The target was a TolC family type I secretion outer membrane protein from Pseudomonas, possibly represented here by a single domain.

Target sequence: MQSGQARIRALQQAVISSERAQDSARKGFLAGSSTNVDILNAEEQVFIARRDLLEAKLRYLLARLQLAAAVGLLGEDDILQVNDYLGPKLALGY

Starting 83-residue minibinder: SSKILKELLKELKELAEEVEEILEDKSGEVIKEEYKELLDQAIKYVKAIGSKEIKEKFKKVIKELYSKLGLDPDEAEEAFNSV

The predicted pose of the binder on its target:
Amino acid sequence: MQSGQARIRALQQAVISSERAQDSARKGFLAGSSTNVDILNAEEQVFIARRDLLEAKLRYLLARLQLAAAVGLLGEDDILQVNDYLGPKLALGY
Amino acid sequence: SSKILKELLKELKELAEEVEEILEDKSGEVIKEEYKELLDQAIKYVKAIGSKEIKEKFKKVIKELYSKLGLDPDEAEEAFNSV
Repeated sequence: MQSGQARIRALQQAVISSERAQDSARKGFLAGSSTNVDILNAEEQVFIARRDLLEAKLRYLLARLQLAAAVGLLGEDDILQVNDYLGPKLALGY
Repeated sequence: SSKILKELLKELKELAEEVEEILEDKSGEVIKEEYKELLDQAIKYVKAIGSKEIKEKFKKVIKELYSKLGLDPDEAEEAFNSV
């Protein structure tokens, strides 16, 4: 499964590609080589790409918020949280 | 820590602005089912934040997102106050 950042980067490229396609459809319409339907389809694709990007950004933010809340829910101050990261390295046998 | 939470708060504010931009004159109903589920999860995590100041700032932005998505921000407030 893609990491949250990797998915966001992929969707950012999808937005860029869809925006370029929208620009091409508009220019083609002015030149007589594309139709109003082509413009409407391109606009829908830009909306879908932006919607998917925003959803991925929110999902990634939530994963990080969940981690931050879980660390805070342990009732640990900054010193204890650092010790938890080091605990396995400091030879907890069990 | 509070630094990580403040960074996440900034990102959430930016997301709220992006939602407004994508919607323009469109109804928030078009995209809100997935966002509502995610925001409801966010409320659960924010309720666990120890800092009252940071928790209130998150609550304000989440209520703003509810409103921009065509949801009732009083529902978000009620979820924050639930047991």

The site was a largely helical surface running from target F47 to D78. A nonpolar strip of F47, L54, L58, L61, L62 and L65 was bordered by charged residues, including R51, E55, K57 and R64, and faced mainly the binder's first two helices. All structures and outcomes below came from a structural model and remain unverified predictions. Each mutant was compared with the parent sequence, meaning the best design up to that point.

## Mutant 1: I4L, L8F

In binder helix 1, I4 grazed target A68, and L8 rested against target R64 and L65. The mutant was predicted to bind worse. F8 kept those partners, while L4 had no stable contact. The ring may have fitted less well than leucine, although neither substitution was tested alone.

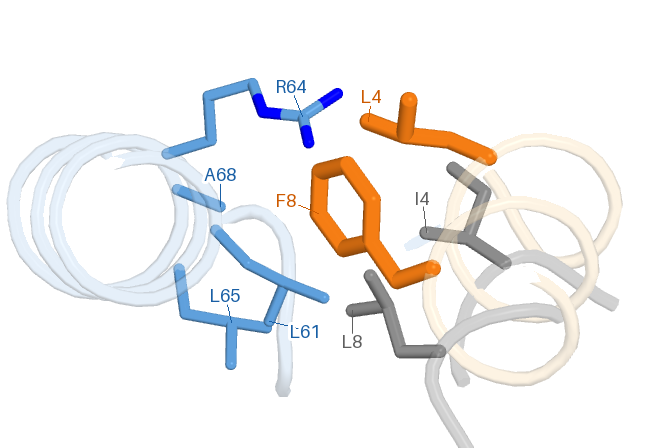
L8F and I4L near target L61, R64, L65 and A68, with old side chains gray, new ones orange and target residues blue. Only one of the repeated predictions is pictured each time, with dashes for its possible hydrogen bonds; the discussion ignores those that don't recur across predictions.

## Mutant 2: L8F, L15K, I31F

Binder L8 touched target R64 and L65, L15 lay on target L54, K57 and L58, and I31 in helix 2 had no steady partner. Predicted binding was greatly reduced, and the model could not place the binder confidently. Putting lysine against leucines and beside a like charge was one plausible cause.

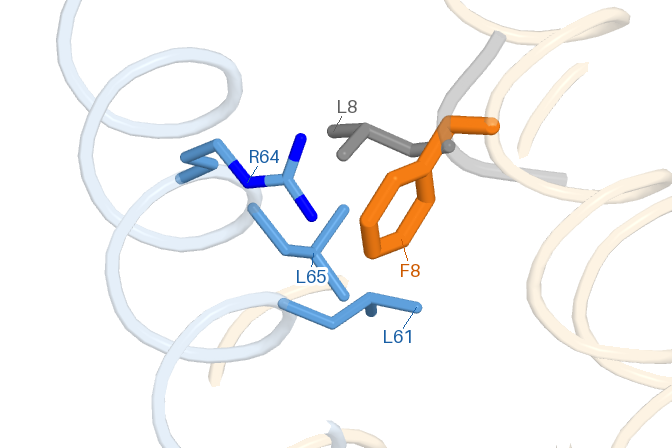
L8F overlaid on the parent's pose, with target L61, R64 and L65.

## Mutant 3: L15V, V19M, Q41D

Binder L15 met target L54, K57 and L58, V19 met target L54, and Q41 in helix 2 brushed target L62. Predicted binding was essentially unchanged, and the parent sequence was retained. V15 and M19 both contacted L54, while D41 was disengaged. A smaller nonpolar residue at 15 thus appeared tolerable in this combination.

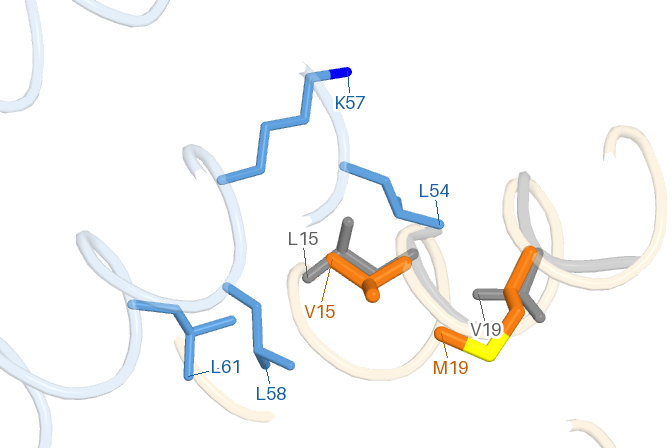
L15V and V19M with target L54, K57, L58 and L61.

## Mutant 4: I22L, E34R

Binder I22, late in helix 1, contacted target F47, R50 and L54, and E34 in helix 2 lay against target E55. This mutant was predicted to bind better and became the parent sequence. L22 additionally reached target R51, and R34 formed salt bridges with target D52 and E55. Exchanging repulsion for attraction probably helped, as may leucine's fit, despite R34 approaching the positive R51 and binder Y45 losing its hydrogen bond to target Q66.

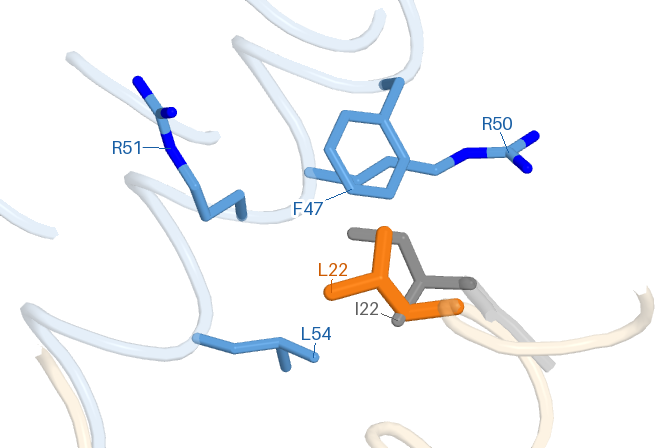
I22L with target F47, R50, R51 and L54.

## Mutant 5: E18I, I31D, R34D

Binder E18 touched target L54 and paired with K57, I31 leaned on target R51, and R34 bridged target D52 and E55. The predicted effect was negative. I18 retained only L54, and neither aspartate held a contact. Losing salt bridges on both helices offered a likely explanation.

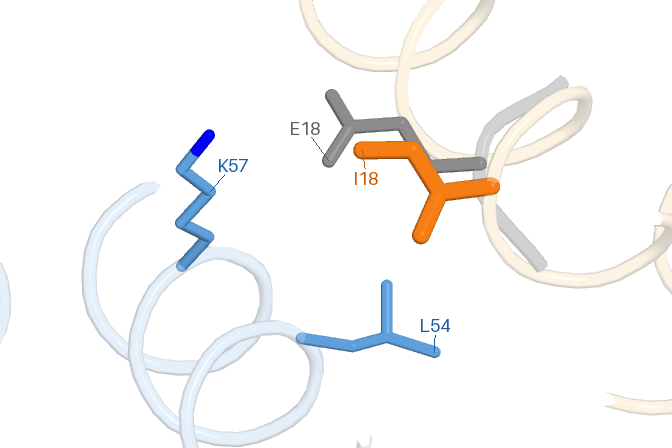
E18I with target L54 and K57.

## Mutant 6: E18S, V30T, L38F

Binder E18 engaged target L54 and K57; in helix 2, V30 touched target F47 and L38 covered target L58, R59 and L62. The mutant was a much poorer predicted binder. S18 only skimmed its partners, T30 lost F47, and F38 exchanged R59 for target L61. The missing salt bridge, added polarity and larger ring could each have contributed.

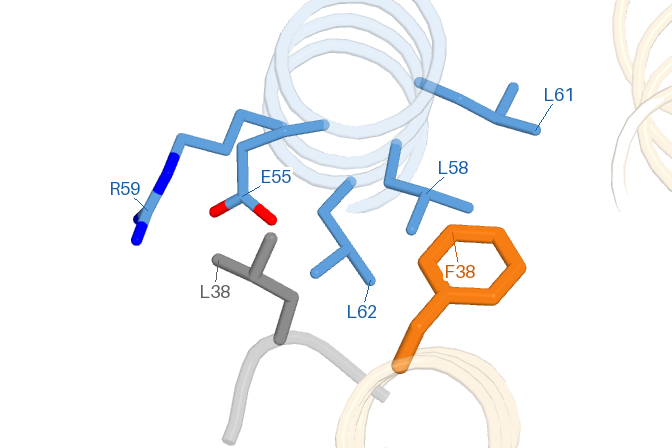
L38F with target E55, L58, R59, L61 and L62.

## Mutant 7: L5D, L8M, V30T

Binder L5 sat on target A68, L8 on target R64 and L65, and V30 on target F47. These substitutions were predicted to weaken binding sharply. M8 added target L61, but D5 lost contact and T30 scarcely reached F47. Polar groups probably suited the nonpolar ends of the site badly.

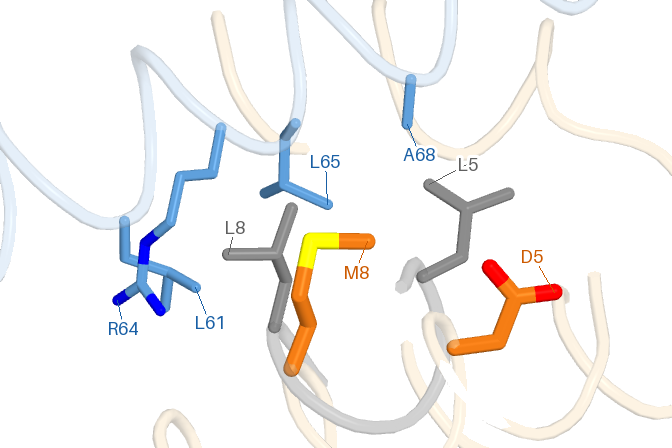
L8M and L5D with target L61, R64, L65 and A68.

## Mutant 8: L38Y, L39R

Midway along binder helix 2, L38 contacted target L58, R59 and L62, and L39 lightly touched target L58. The mutant was predicted to bind far worse, with no reliable docking arrangement. A bulky phenol and a positive charge may have been hard to accommodate over the leucine strip.

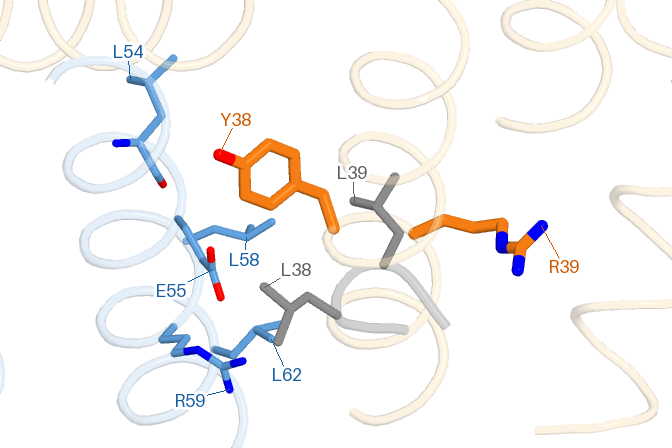
L38Y and L39R overlaid on the parent's pose, with target L54, E55, L58, R59 and L62.

## Mutant 9: L8N, L39M

Binder L8 lay against target R64 and L65, while L39 grazed target L58. Predicted binding was reduced. M39 made firmer contact with L58, but N8 traded both former partners for target L61. The short, polar asparagine probably covered this patch less effectively than leucine.

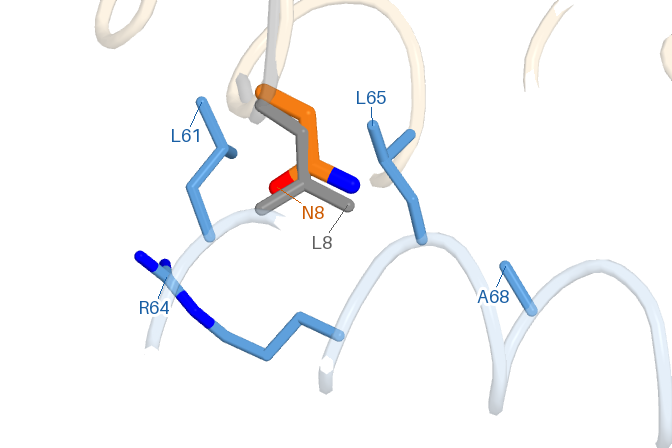
L8N with target L61, R64, L65 and A68.

## Mutant 10: L15V, L22W

Binder L15 touched target K57 and L58, and L22 nestled among target F47, R50, R51 and L54. The predicted effect was strongly negative. V15 kept its partners, whereas W22 lost L54. Since L15V had been tolerated in mutant 3, albeit in another background, the large tryptophan was the likelier cause.

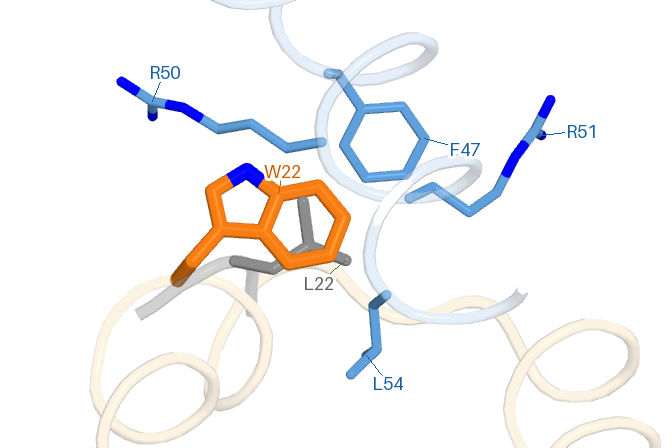
L22W with target F47, R50, R51 and L54.

## Mutant 11: S2D, L8M

Binder S2 had no lasting target contact, and L8 met target R64 and L65. The mutant was a poorer predicted binder. D2 remained free and M8 added target L61, while binder L5 slipped off target A68. Methionine may have shifted the start of helix 1, but the contacts gave no clear explanation.

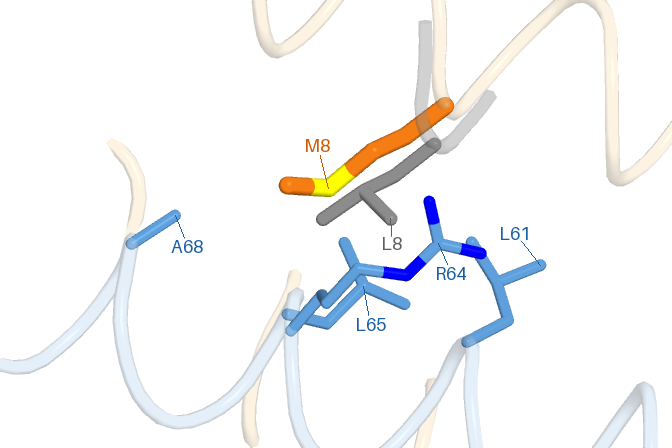
L8M with target L61, R64, L65 and A68.

## Mutant 12: V19F, L22F, R34I

Binder V19 brushed target L54, L22 contacted target F47, R50, R51 and L54, and R34 paired with target D52 and E55. Predicted binding was markedly reduced. F22 kept the same neighbours and F19 only grazed target L54 and L58. I34 touched E55 but could form no salt bridge, a loss that aromatic crowding may have compounded.

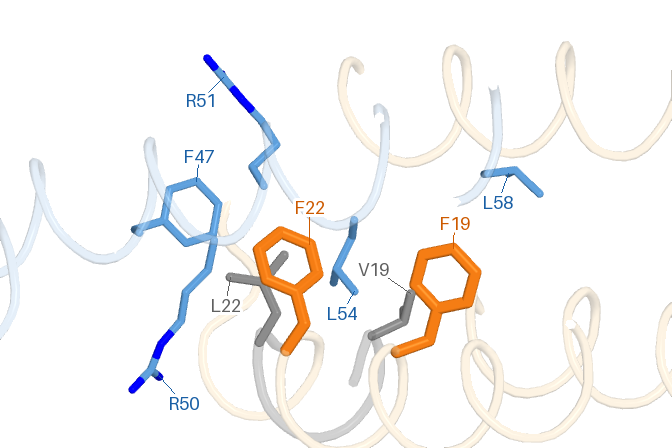
L22F and V19F with target F47, R50, R51, L54 and L58.

## Mutant 13: R34A, A42P

In binder helix 2, R34 bridged target D52 and E55, and A42 lay just within reach of target L62 and L65. The pair was predicted to weaken binding severely, and the binder's placement became uncertain. Alanine removed the charge, and proline, lacking a backbone amide hydrogen, could have disrupted the helix.

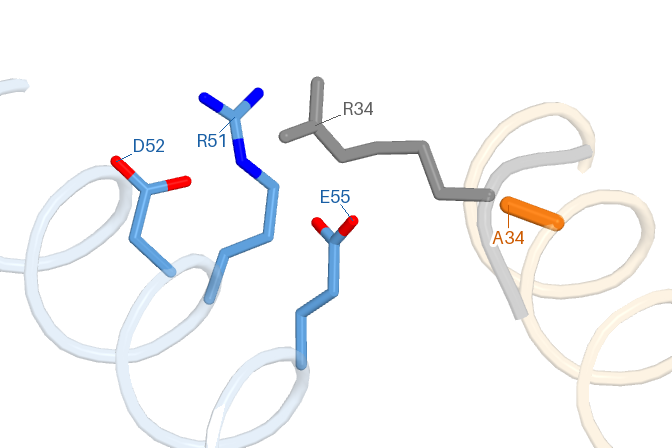
R34A overlaid on the parent's pose, with target R51, D52 and E55.

## Mutant 14: V19F, Y45F

Binder V19 made marginal contact with target L54, and Y45 in helix 2 spanned target L62, L65 and Q66. The mutant was predicted to bind worse. F19 stayed marginal, and F45 lost L62. The extra bulk at 19 bought no firm packing and may have been a burden, though its effect was not isolated.

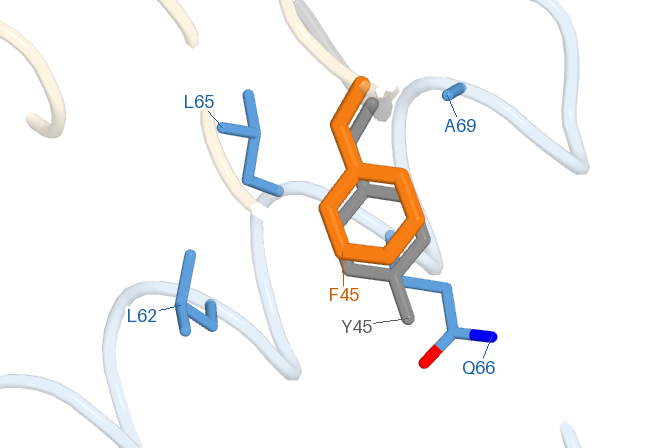
Y45F with target L62, L65, Q66 and A69.

## Mutant 15: E11S, L39I

Binder E11 in helix 1 formed a salt bridge with target R64, and L39 skimmed target L58. The predicted effect was negative. S11 only brushed target L61 and R64, and I39 was disengaged. Serine, being short and neutral, could not replace the ion pair, which probably contributed.

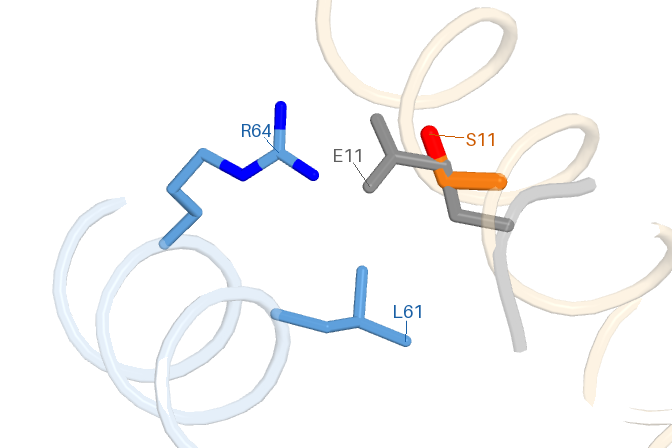
E11S with target L61 and R64.

## Mutant 16: K6R, E24K, K26Q

Binder K6 and E24 had no steady partners, while K26, in the loop after helix 1, rested on target F47. Predicted binding was about the same, so the substitutions were not kept. R6 and K24 stayed clear of the target, and Q26 preserved the F47 contact, which apparently needed no positive charge.

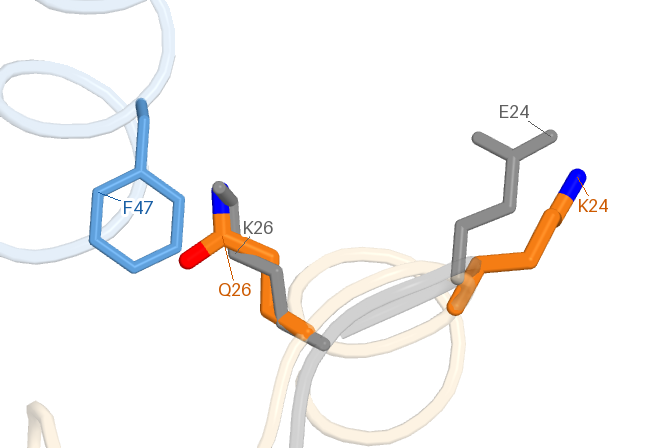
K26Q and E24K with target F47.

## Mutant 17: L15Y, L22K

Binder L15 contacted target K57 and L58, and L22 contacted target F47, R50, R51 and L54. This was a poorer predicted binder. Y15 reached target L54 and L61 as well and hydrogen-bonded to the L54 backbone, but K22 barely met R50 and L54. Lost nonpolar packing and a positive charge near arginines may have outweighed those gains.

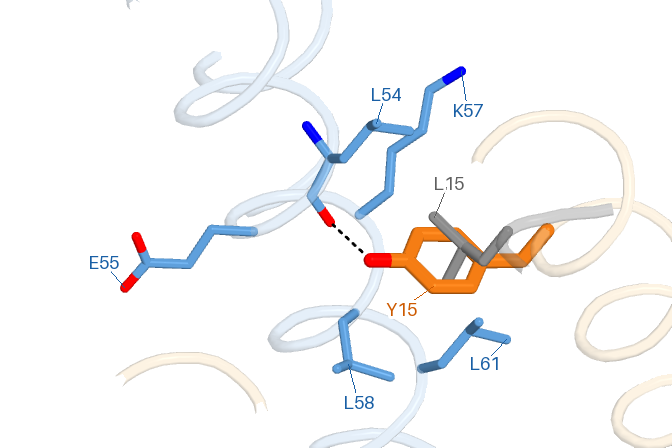
L15Y with target L54, E55, K57, L58 and L61.

## Mutant 18: G28D, A42M, Y45I

Binder G28, in the loop before helix 2, had no steady contact; A42 grazed target L62 and L65, and Y45 lay on target L62, L65 and Q66. Predicted binding was improved, and the mutant became the parent sequence. D28 touched target F47 and formed a salt bridge with R51. M42 settled onto target L61, L62 and L65, while I45 kept L65 and Q66. The new ion pair and fuller coverage of the leucines were plausible, inseparable contributors.

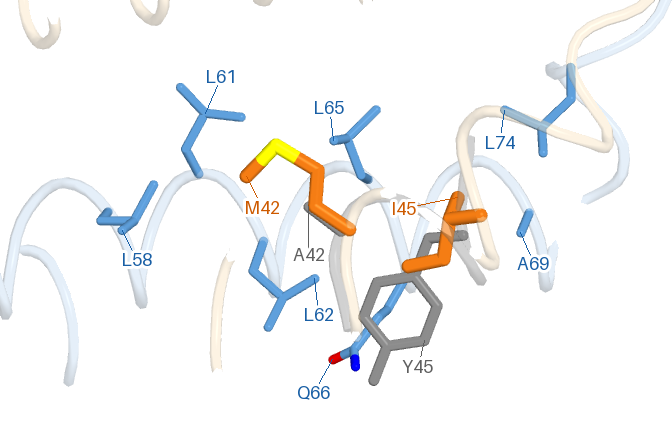
Y45I and A42M with target L58, L61, L62, L65, Q66, A69 and L74.

## Mutant 19: L23P, Q41I, M42L

Binder L23, ending helix 1, touched target F47, Q41 touched target L62, and M42 covered target L61, L62 and L65. The mutant was predicted to bind much worse. All the new residues kept those partners, but binder L5, L22 and V30 lost target L74, R50 and R51, respectively. Proline may have distorted the helix end, although the cause remained unresolved.

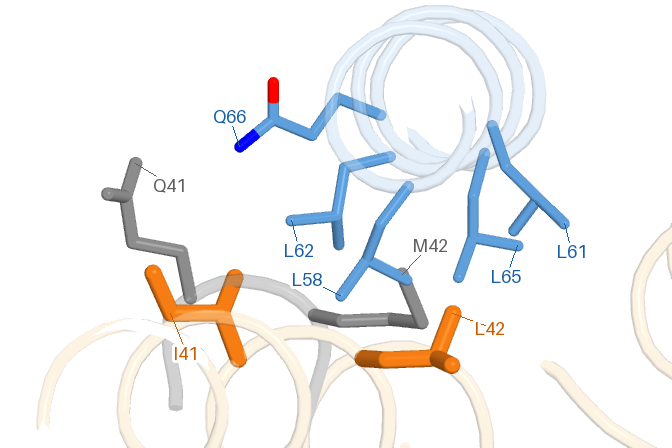
M42L and Q41I with target L58, L61, L62, L65 and Q66.

## Final design

The best design was mutant 18, carrying I22L, G28D, E34R, A42M and Y45I. It had a confidently modelled interface and was predicted to bind far better than the starting design.

Final sequence: SSKILKELLKELKELAEEVEELLEDKSDEVIKERYKELLDQMIKIVKAIGSKEIKEKFKKVIKELYSKLGLDPDEAEEAFNSV

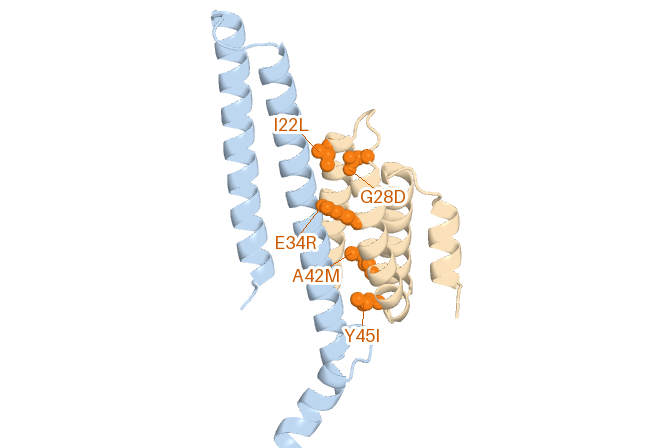
The final complex, with the target pale blue, the binder pale orange and side chains differing from the start as orange spheres.

The predictions favored aliphatic side chains along the target's nonpolar strip: binder L8, L12, L15, L38, M42 and I45 over the L58 to L65 stretch, L22 between target F47 and L54, and L5 against target L74. Binder Y35 added packing and hydrogen bonds to the backbone of target R51 and E55. Along the edges, they favored complementary charges, with binder E11, E18 and D28 facing target R64, K57 and R51, and binder R34 facing target D52 and E55.

Because substitutions came in groups, the features to avoid were less certain. Poorer predicted binding accompanied new aromatic rings at binder positions 8, 19, 22 and 38, polar or charged residues at 5, 8, 15, 22, 30 and 39, removal of the edge salt bridges, and proline in the contacting helices. Overall, the model favored moderately sized nonpolar residues on intact helices, bordered by charges opposite to the target's.